Researcher: The target is a DUF615 domain-containing protein from a Gammaproteobacteria bacterium, possibly just one domain of it, and the binder is a 79-residue minibinder.

The target sequence is: MANSKPSKSAKKRVFLELQALGEQLLRLTEEQLRNMDLDENLFDAVIAAAQMKSHGALRRQCQLIGKLMRNVDPEPIHRALDTFQHQEKTAKDVFRRAEEWRDRIVQCGHPGLHEFFDMTGRENGDLSVLLNEYASTRADSGRRTLQRKIFRLVHAELTTMVQNCAV

The starting binder is: SADEQLEIVRRIIERVAAEGGEPAQDFLIYFPLARRLAGSPAFRELRRELERRVAAARDPEEKVDALQDFFHRVLAASR

Computed backbone of the complex, before any changes:
């Protein structure tokens, strides 16, 4: 690199990016923050910000956090935030996918169940039994009960898949 | 506090699982997300409704239903 220093516009842009990155830390739980091996001053500043109720105090604390961010390598923080955001998205997706698969299974019958088994790579005889019972049940309350049982088995299978991939 | 709210929910899950409601344990994956919401008045209202439904439930399956509905609503609120 040449000996020239960054322009005022480049410095302002980097500072604002670091402040925004630091503000994302406020969305994390204390447990998540402890697992990031943050600088102690930065960690304390983030914990203090989470307890502030005044908009003005919080804004000033976020500026302090941004200043502290200048003294640390931001890339491990980026990677940890991406990991946490992915984990939360994956969990949200498990519940949504379990609902969608439950609906597909009851709508499509055994072809839908076969698609689910192909996707998971495992067969589940309890699901087959529940689907057969669902097909022979006419009462709305009985069908709702069976749909909830199907959801729980589908959800358990999807949860297992996510946990096995979380290495 | 958020920690206290989540501890109440955790104890419900553990008790329901021990009573034969084993699927309740599968909802633990949502705790990191739920913790970010647990300080809010809306979360406290959802937690109180969960407690009422669990207390009124006749069997572990109905208690798992209450937990499933609780996490469905927590996830909806997180969007």
């Amino acid at each position: 690199m040449a000996n020239s220093k960054p322009s005022k516009s480049a410095k302002k842009r980097v500072f604002l990016e670091l402040q925004a990155l630091g503000e994302q830390l406020l969305r994390l739980t204390e447990e998540q923050l402890r697992n990031m091996d943050l600088d102690e001053n930065l960690f304390d500043a983030v914990i203090a910000a989470a307890q502030m109720k005044s908009h003005g105090a919080l804004r000033r604390q976020c500026q302090l956090i941004g200043k502290l961010m200048r003294n640390v390598d931001p890339e491990p923080i980026h990677r940890a935030l991406d990991t946490f955001q992915h984990q939360e998205k994956t969990a949200k997706d498990v519940f949504r996918r379990a609902e969608e698969w439950r609906d597909r299974i009851v709508q499509c019958g055994h072809p839908g169940l076969h698609e689910f088994f192909d996707m998971t790579g495992r067969e589940n005889g309890d699901l087959s039994v529940l689907l057969n019972e669902y097909a022979s049940t006419r009462a709305d309350s009985g069908r709702r009960t069976l749909q909830r049982k199907i959801f729980r088995l589908v959800h358990a299978e999807l949860t297992t898949m996510v946990q096995n991939c979380a290495v | 506090s958020a920690d206290e709210q989540l501890e109440i929910v955790r104890r419900i899950i553990e008790r329901v699982a021990a009573e034969g409601g084993e699927p309740a344990q599968d909802f633990l994956i949502y705790f990191p997300l739920a913790r970010r919401l647990a300080g809010s008045p809306a979360f406290r209202e959802l937690r109180r409704e969960l407690e009422r439904r669990v207390a009124a439930a006749r069997d572990p399956e109905e208690k798992v239903d209450a937990l499933q509905d609780f996490f469905h609503r927590v996830l909806a609120a997180s969007r």

What is the site like?

Modeller: It is mostly helical. The target offers nonpolar A91 and F95 alongside H155, a basic stretch with R148, K149 and R152, acidic E88 and E99, and a loop around T29. The binder meets it chiefly with helices 2 and 4. All structures and binding effects here are computed, and only experiments could confirm them.

Researcher: The first round makes two binder replacements, Y to F at position 30 and R to P at position 79. Y30 rests against target A91, F95 and H155, hydrogen bonding to H155 and the F95 backbone. R79 has no lasting contact. What happens?

Modeller: Predicted binding is greatly reduced, and no reliable pose emerges. Phenylalanine lacks the hydroxyl for those hydrogen bonds, a plausible cause, though the proline may contribute. The starting design stays.

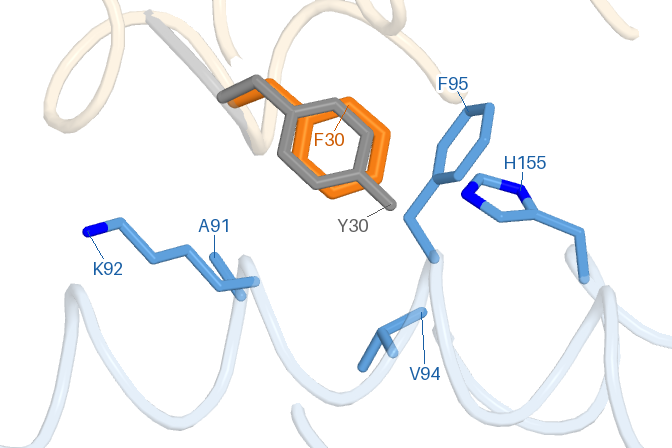
Y to F at position 30, overlaid on the earlier pose near target A91, F95 and H155, with the old side chain gray, the new one orange and target residues blue. The close-ups each come from a single predicted structure, whose polar contacts are dashed; the discussion ignores those that don't recur across predictions.

Researcher: What about Y to I at position 30 with L to I at position 75? Both original residues touch target F95.

Modeller: The pair is predicted to weaken binding severely, leaving the binder's placement uncertain. Isoleucine has neither tyrosine's ring nor its hydroxyl, but the two replacements cannot be separated.

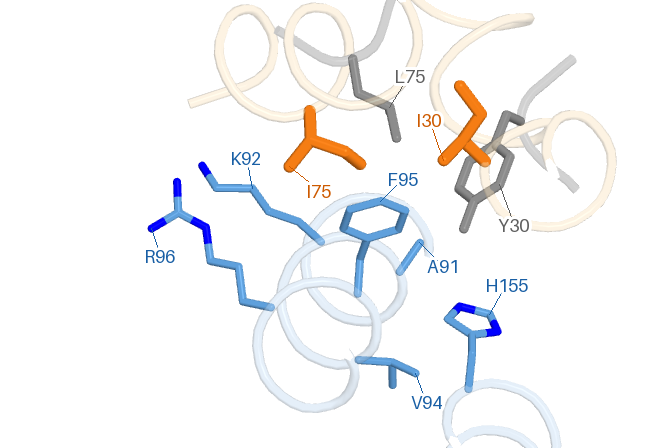
Y to I at position 30 and L to I at position 75, with target A91, F95 and H155.

Researcher: Next is F to L at position 31, in helix 2. F31 makes no consistent contact with the target.

Modeller: The predicted effect is negative. L31 also stays clear of the target, but binder D26, F27 and I29 lose contacts with target A156, H155 and V94 respectively, while binder E61 and V64 reach target R148. Altered packing within the binder may shift how it sits.

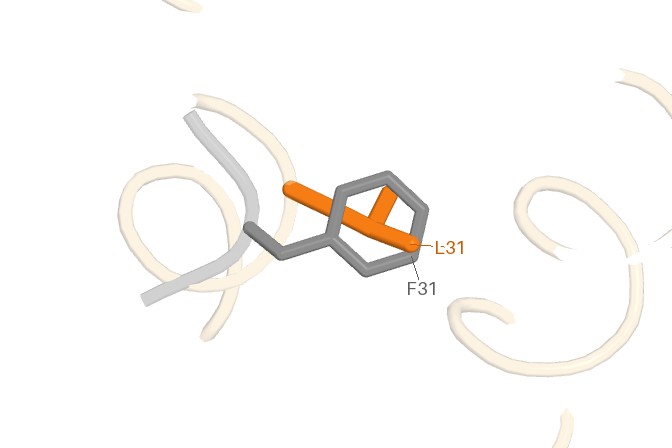
F to L at position 31, with the old binder overlaid on the new pose and no target residue close enough to draw.

Researcher: And F to Y at position 27, where the ring lies against target H155?

Modeller: Predicted binding is essentially unchanged. Y27 touches target F95 as well as H155, while binder E61 loses its salt bridge to target K149. The hydroxyl seems tolerated without offering an advantage, so F27 stays.

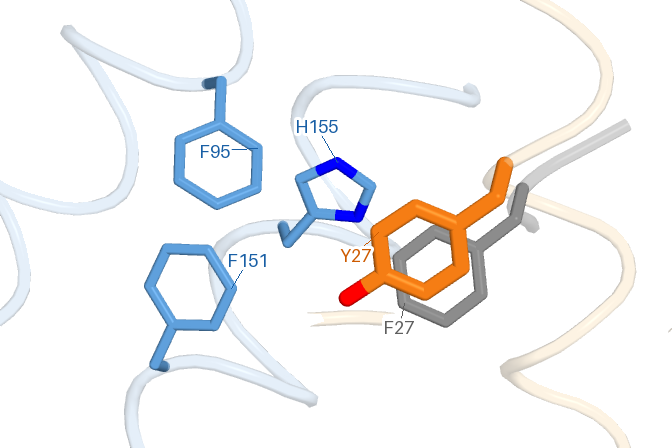
F to Y at position 27, with target F95, F151 and H155.

Researcher: How does F to W at position 27 fare, at that same contact with target H155?

Modeller: It is expected to hurt badly, and the complex cannot be modelled with confidence. Since phenylalanine and tyrosine both fit, the double ring is probably too bulky.

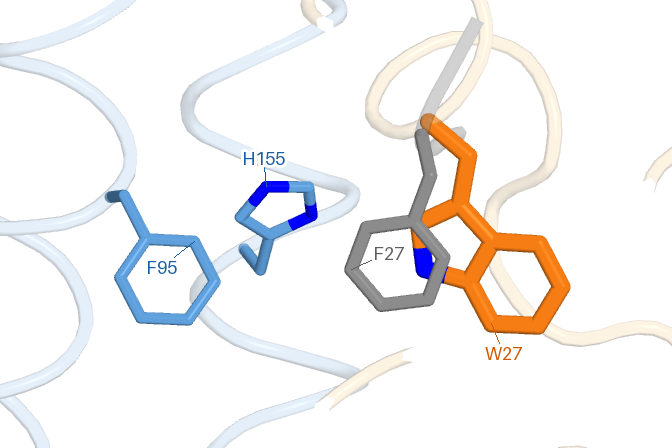
F to W at position 27, overlaid on the earlier pose near target F95 and H155.

Researcher: In helix 4, Q68 leans on target F151. What does Q to D at position 68 do?

Modeller: Predicted binding drops sharply, with no dependable pose. Despite the target's nearby arginines, a short, charged side chain probably suits the aromatic F151 poorly.

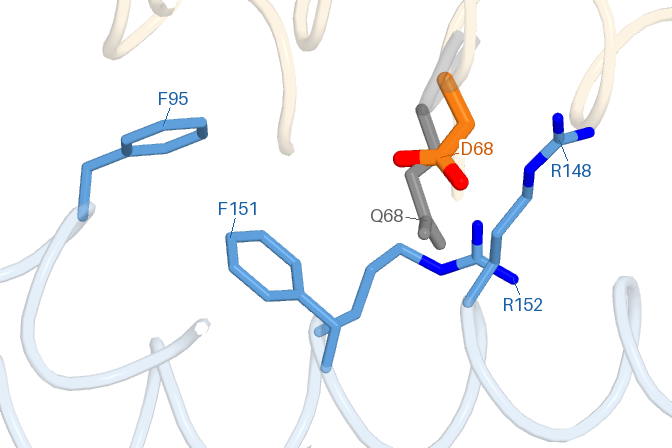
Q to D at position 68, with target R148, F151 and R152.

Researcher: Now take I to L at position 29 and L to F at position 75. I29 touches target A91, V94 and T159, and L75 touches target F95.

Modeller: The predicted effect is strongly negative, and the binder finds no convincing placement. Both positions remain hydrophobic, so shape may matter at one or both. The starting design is still the best design so far.

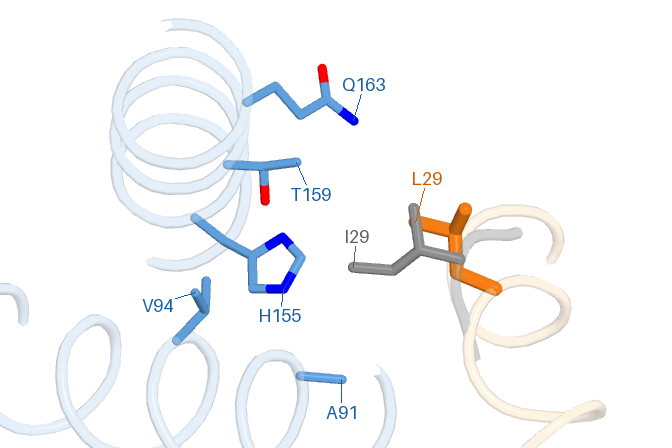
I to L at position 29, with target A91, V94 and T159.

Researcher: This round combines F to L at position 31, R to K at position 36 and H to Y at position 72. F31 has no regular target partner, R36 forms a salt bridge with target E88, and H72 contacts target F95.

Modeller: Together they are predicted to strengthen binding, and all three are carried forward. Y72 spans target F95 and E99, while K36 gives up the salt bridge and sits near the like-charged target R27. Binder Y30 and Q68 gain hydrogen bonds to the target backbone at A91 and R148 respectively. The contacts lost with L31 alone are lost again. Because L31 alone is unfavorable, the larger ring at 72 is a plausible contributor, but it is never tested separately.

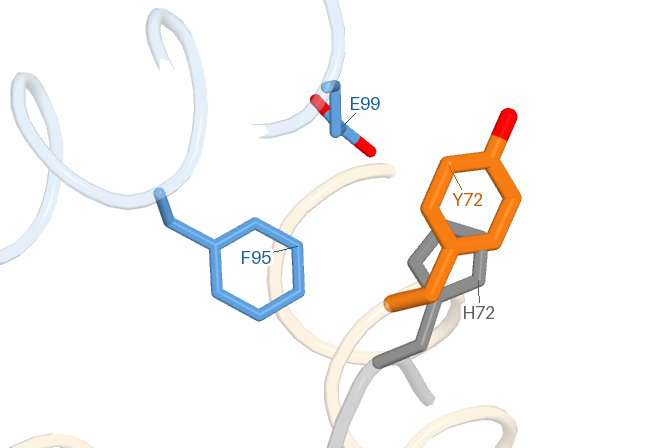
H to Y at position 72, with target F95 and E99.

Researcher: On that new background, what about V to Y at position 64? V64 sits against target R152.

Modeller: Predicted binding is much reduced. Y64 still touches R152, and a few contacts appear elsewhere, but both new backbone hydrogen bonds vanish, as does one from binder Q68 to target R152. The large ring may push its neighbors out of position, so V64 stays.

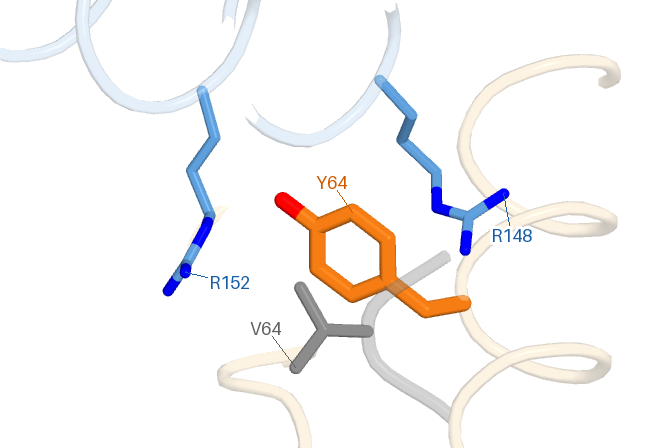
V to Y at position 64, with target R148 and R152.

Researcher: Then comes L to I at position 33, where leucine lies against target E88 and K92.

Modeller: This is expected to help, and it joins the best design so far. I33 keeps the same partners, and binder K36 now forms a salt bridge with target E88. Branching nearer the backbone may let that lysine, one helical turn away, approach the glutamate.

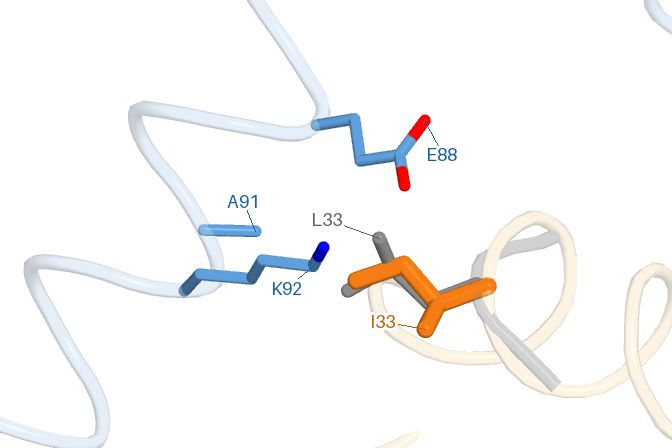
L to I at position 33, with target E88, A91 and K92.

Researcher: Consider D to L at position 26, Y to M at position 30 and R to W at position 35. D26 grazes target H155 and A156, and Y30 hydrogen bonds to target H155 and the A91 backbone. R35 lies along target R27 to T29, bonding to the backbone of target L26 and L28.

Modeller: The combination is predicted to weaken binding greatly, with no trustworthy pose, and is dropped. Losing the hydrogen bonds of Y30 and R35 could explain it, though no single replacement can be blamed.

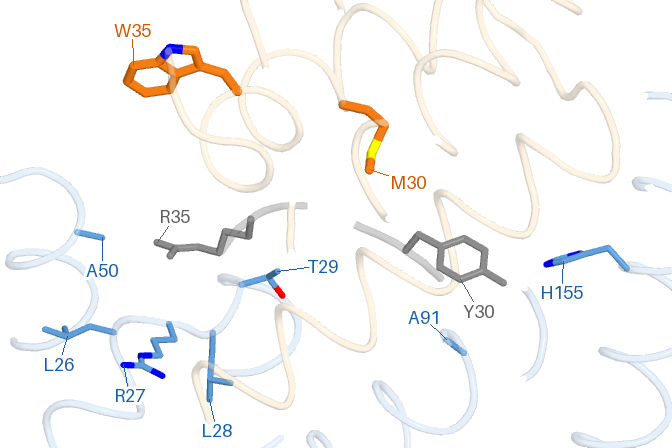
R to W at position 35 and Y to M at position 30, overlaid on the earlier pose near target L26, T29, A91 and H155.

Researcher: What of F to Y at position 71 with Y to N at position 72? F71 only brushes target F95, while Y72 covers target F95 and E99.

Modeller: Predicted binding is reduced, so neither is kept. Y71 remains marginal, and N72 touches F95 but no longer reaches E99. That fits a benefit from tyrosine's reach at 72, although the change at 71 may also matter.

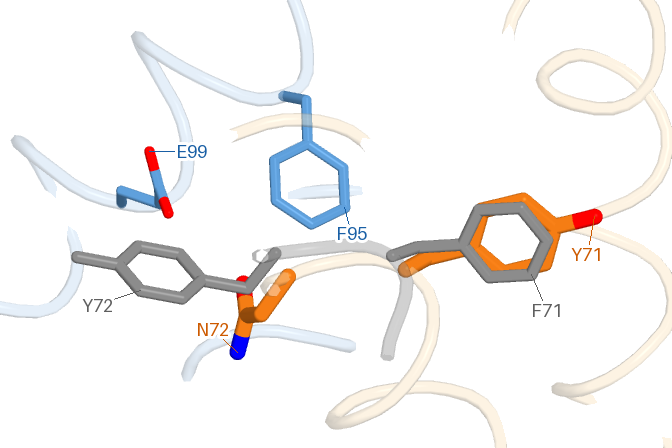
Y to N at position 72 and F to Y at position 71, with target F95 and E99.

Researcher: D65 touches target R148 and forms a salt bridge with target R152. How does D to Y at position 65 turn out?

Modeller: It is expected to hurt, and D65 stays. Y65 contacts target K149 and hydrogen bonds to R152, but the charge pairing is gone. Among other shifts, binder Y30 loses its bond to the target A91 backbone. This basic patch probably prefers an acidic partner.

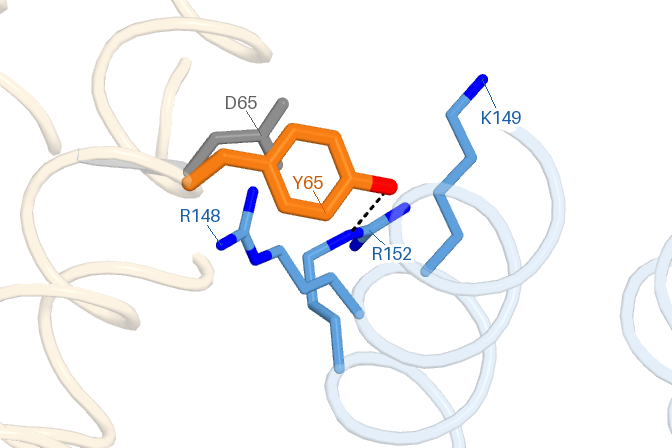
D to Y at position 65, with the old binder overlaid on the new pose near target R148, K149 and R152.

Researcher: And R to Q at position 35, where arginine runs along the target's T29 loop and bonds to its backbone?

Modeller: The predicted effect is about neutral, so R35 is retained. Q35 still touches target T29 and hydrogen bonds to the backbone of target L28 and T29. Hydrogen bonding seems to matter more here than positive charge.

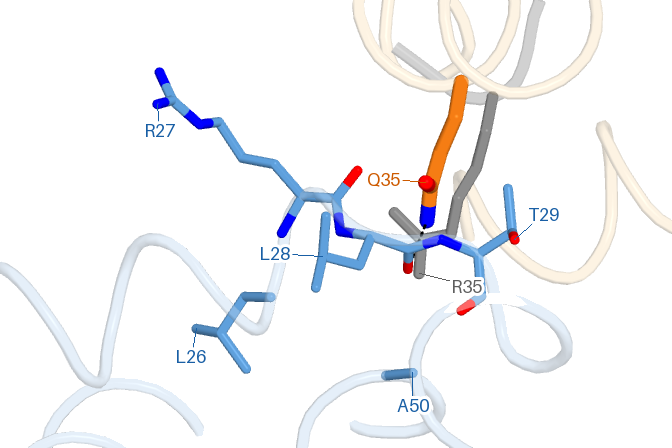
R to Q at position 35, with target L26, L28 and T29.

Researcher: Next are D to E at position 3 and A to L at position 77. D3, in helix 1, just skims target A50, and A77 has no stable target contact.

Modeller: Predicted binding is improved, and both enter the best design so far. E3 lies near the like-charged target E30, L77 has no steady partner, and binder K36 gains contact with target R27. These contacts do not readily explain the gain.

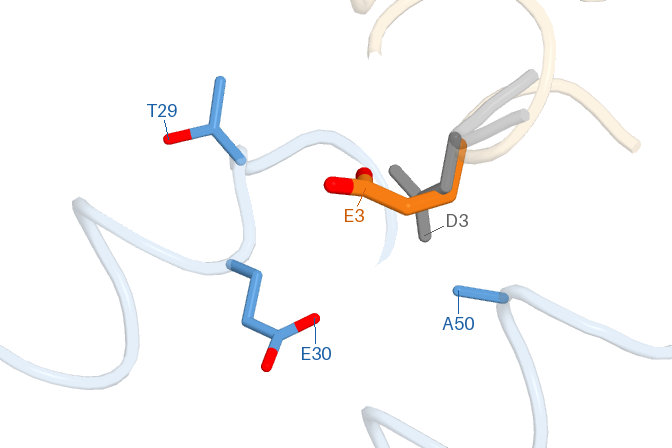
D to E at position 3, with target T29, E30 and A50.

Researcher: What about P to F at position 32, Q to F at position 68 and Y to W at position 72? P32 touches target T29 and Q32. Binder Q68 lies against target R148, F151 and R152, hydrogen bonding to R152 and the R148 backbone. Y72 meets target F95 and E99.

Modeller: The predicted effect is heavily negative, and no credible pose remains. All three add bulk, and phenylalanine cannot make glutamine's side-chain hydrogen bonds. Either factor could be responsible, and the set is discarded.

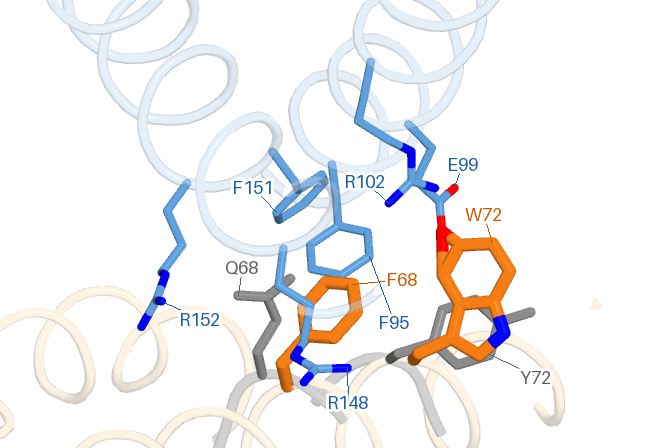
Q to F at position 68 and Y to W at position 72, with target F95, E99, R148, F151 and R152.

Researcher: Now P to Y at position 32, I to W at position 33 and R to V at position 35. Binder P32 contacts target T29 and Q32, I33 contacts target E88 and K92, and R35 touches target T29 and bonds to the target L26 backbone.

Modeller: These are expected to hurt substantially, with the pose unresolved, so none is kept. Two large rings may crowd the interface, and valine has no polar group to offer the target backbone.

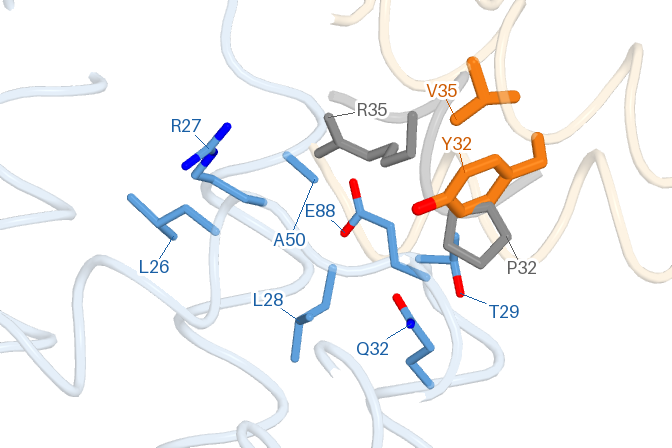
R to V at position 35 and P to Y at position 32, overlaid on the earlier pose near target L26, T29 and Q32.

Researcher: How about Y to R at position 30, P to T at position 32 and S to Q at position 78? Y30 sits against target A91, F95 and H155, binder P32 against target T29 and Q32, and S78 hardly reaches target K92.

Modeller: Predicted binding falls steeply, again without a reliable pose. Arginine puts a charge on a largely nonpolar patch, which may be the cause, although every variant lacking Y30 carries other replacements too.

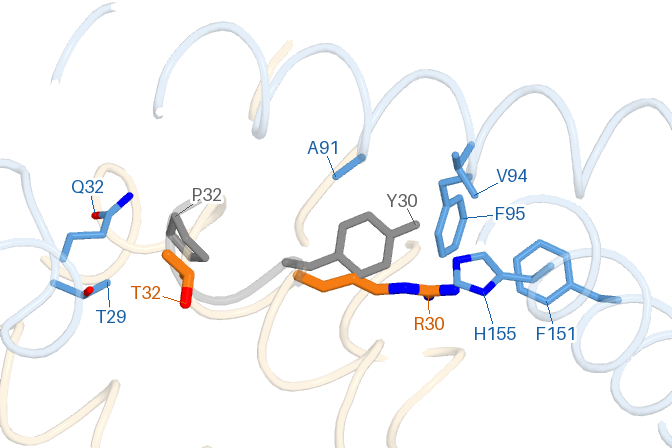
Y to R at position 30 and P to T at position 32, overlaid on the earlier pose near target T29, A91, F95 and H155.

Researcher: Which design is best overall?

Modeller: The one carrying E3, L31, I33, K36, Y72 and L77. Its interface is modelled with confidence, and its predicted binding is greatly improved over the start.

Its sequence is: SAEEQLEIVRRIIERVAAEGGEPAQDFLIYLPIARKLAGSPAFRELRRELERRVAAARDPEEKVDALQDFFYRVLALSR

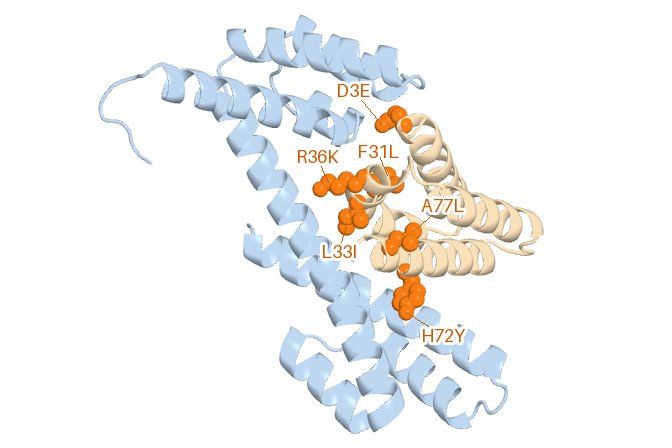
The whole final complex, with the target pale blue, the binder pale orange and side chains that differ from the start as orange spheres.

Researcher: So what does this target want from a binder?

Modeller: The predictions favor covering target F95 with binder Y30, Y72 and L75, with Y30 also hydrogen bonding to target H155 and the A91 backbone. At the target's basic stretch, they favor acidic residues at binder positions 61, 65 and 69, a compact valine at 64, and glutamine at 68 for both packing and hydrogen bonding. Near target E88, they favor isoleucine at 33 beside a basic residue at 36. The T29 loop suits a hydrogen-bonding side chain at 35, either arginine or glutamine.

The predictions argue against tryptophan at binder position 27, tyrosine at 64 or 65, and aspartate at 68. Replacing Y30, I29, P32 or L75 also looks risky, though that evidence comes only from combined replacements.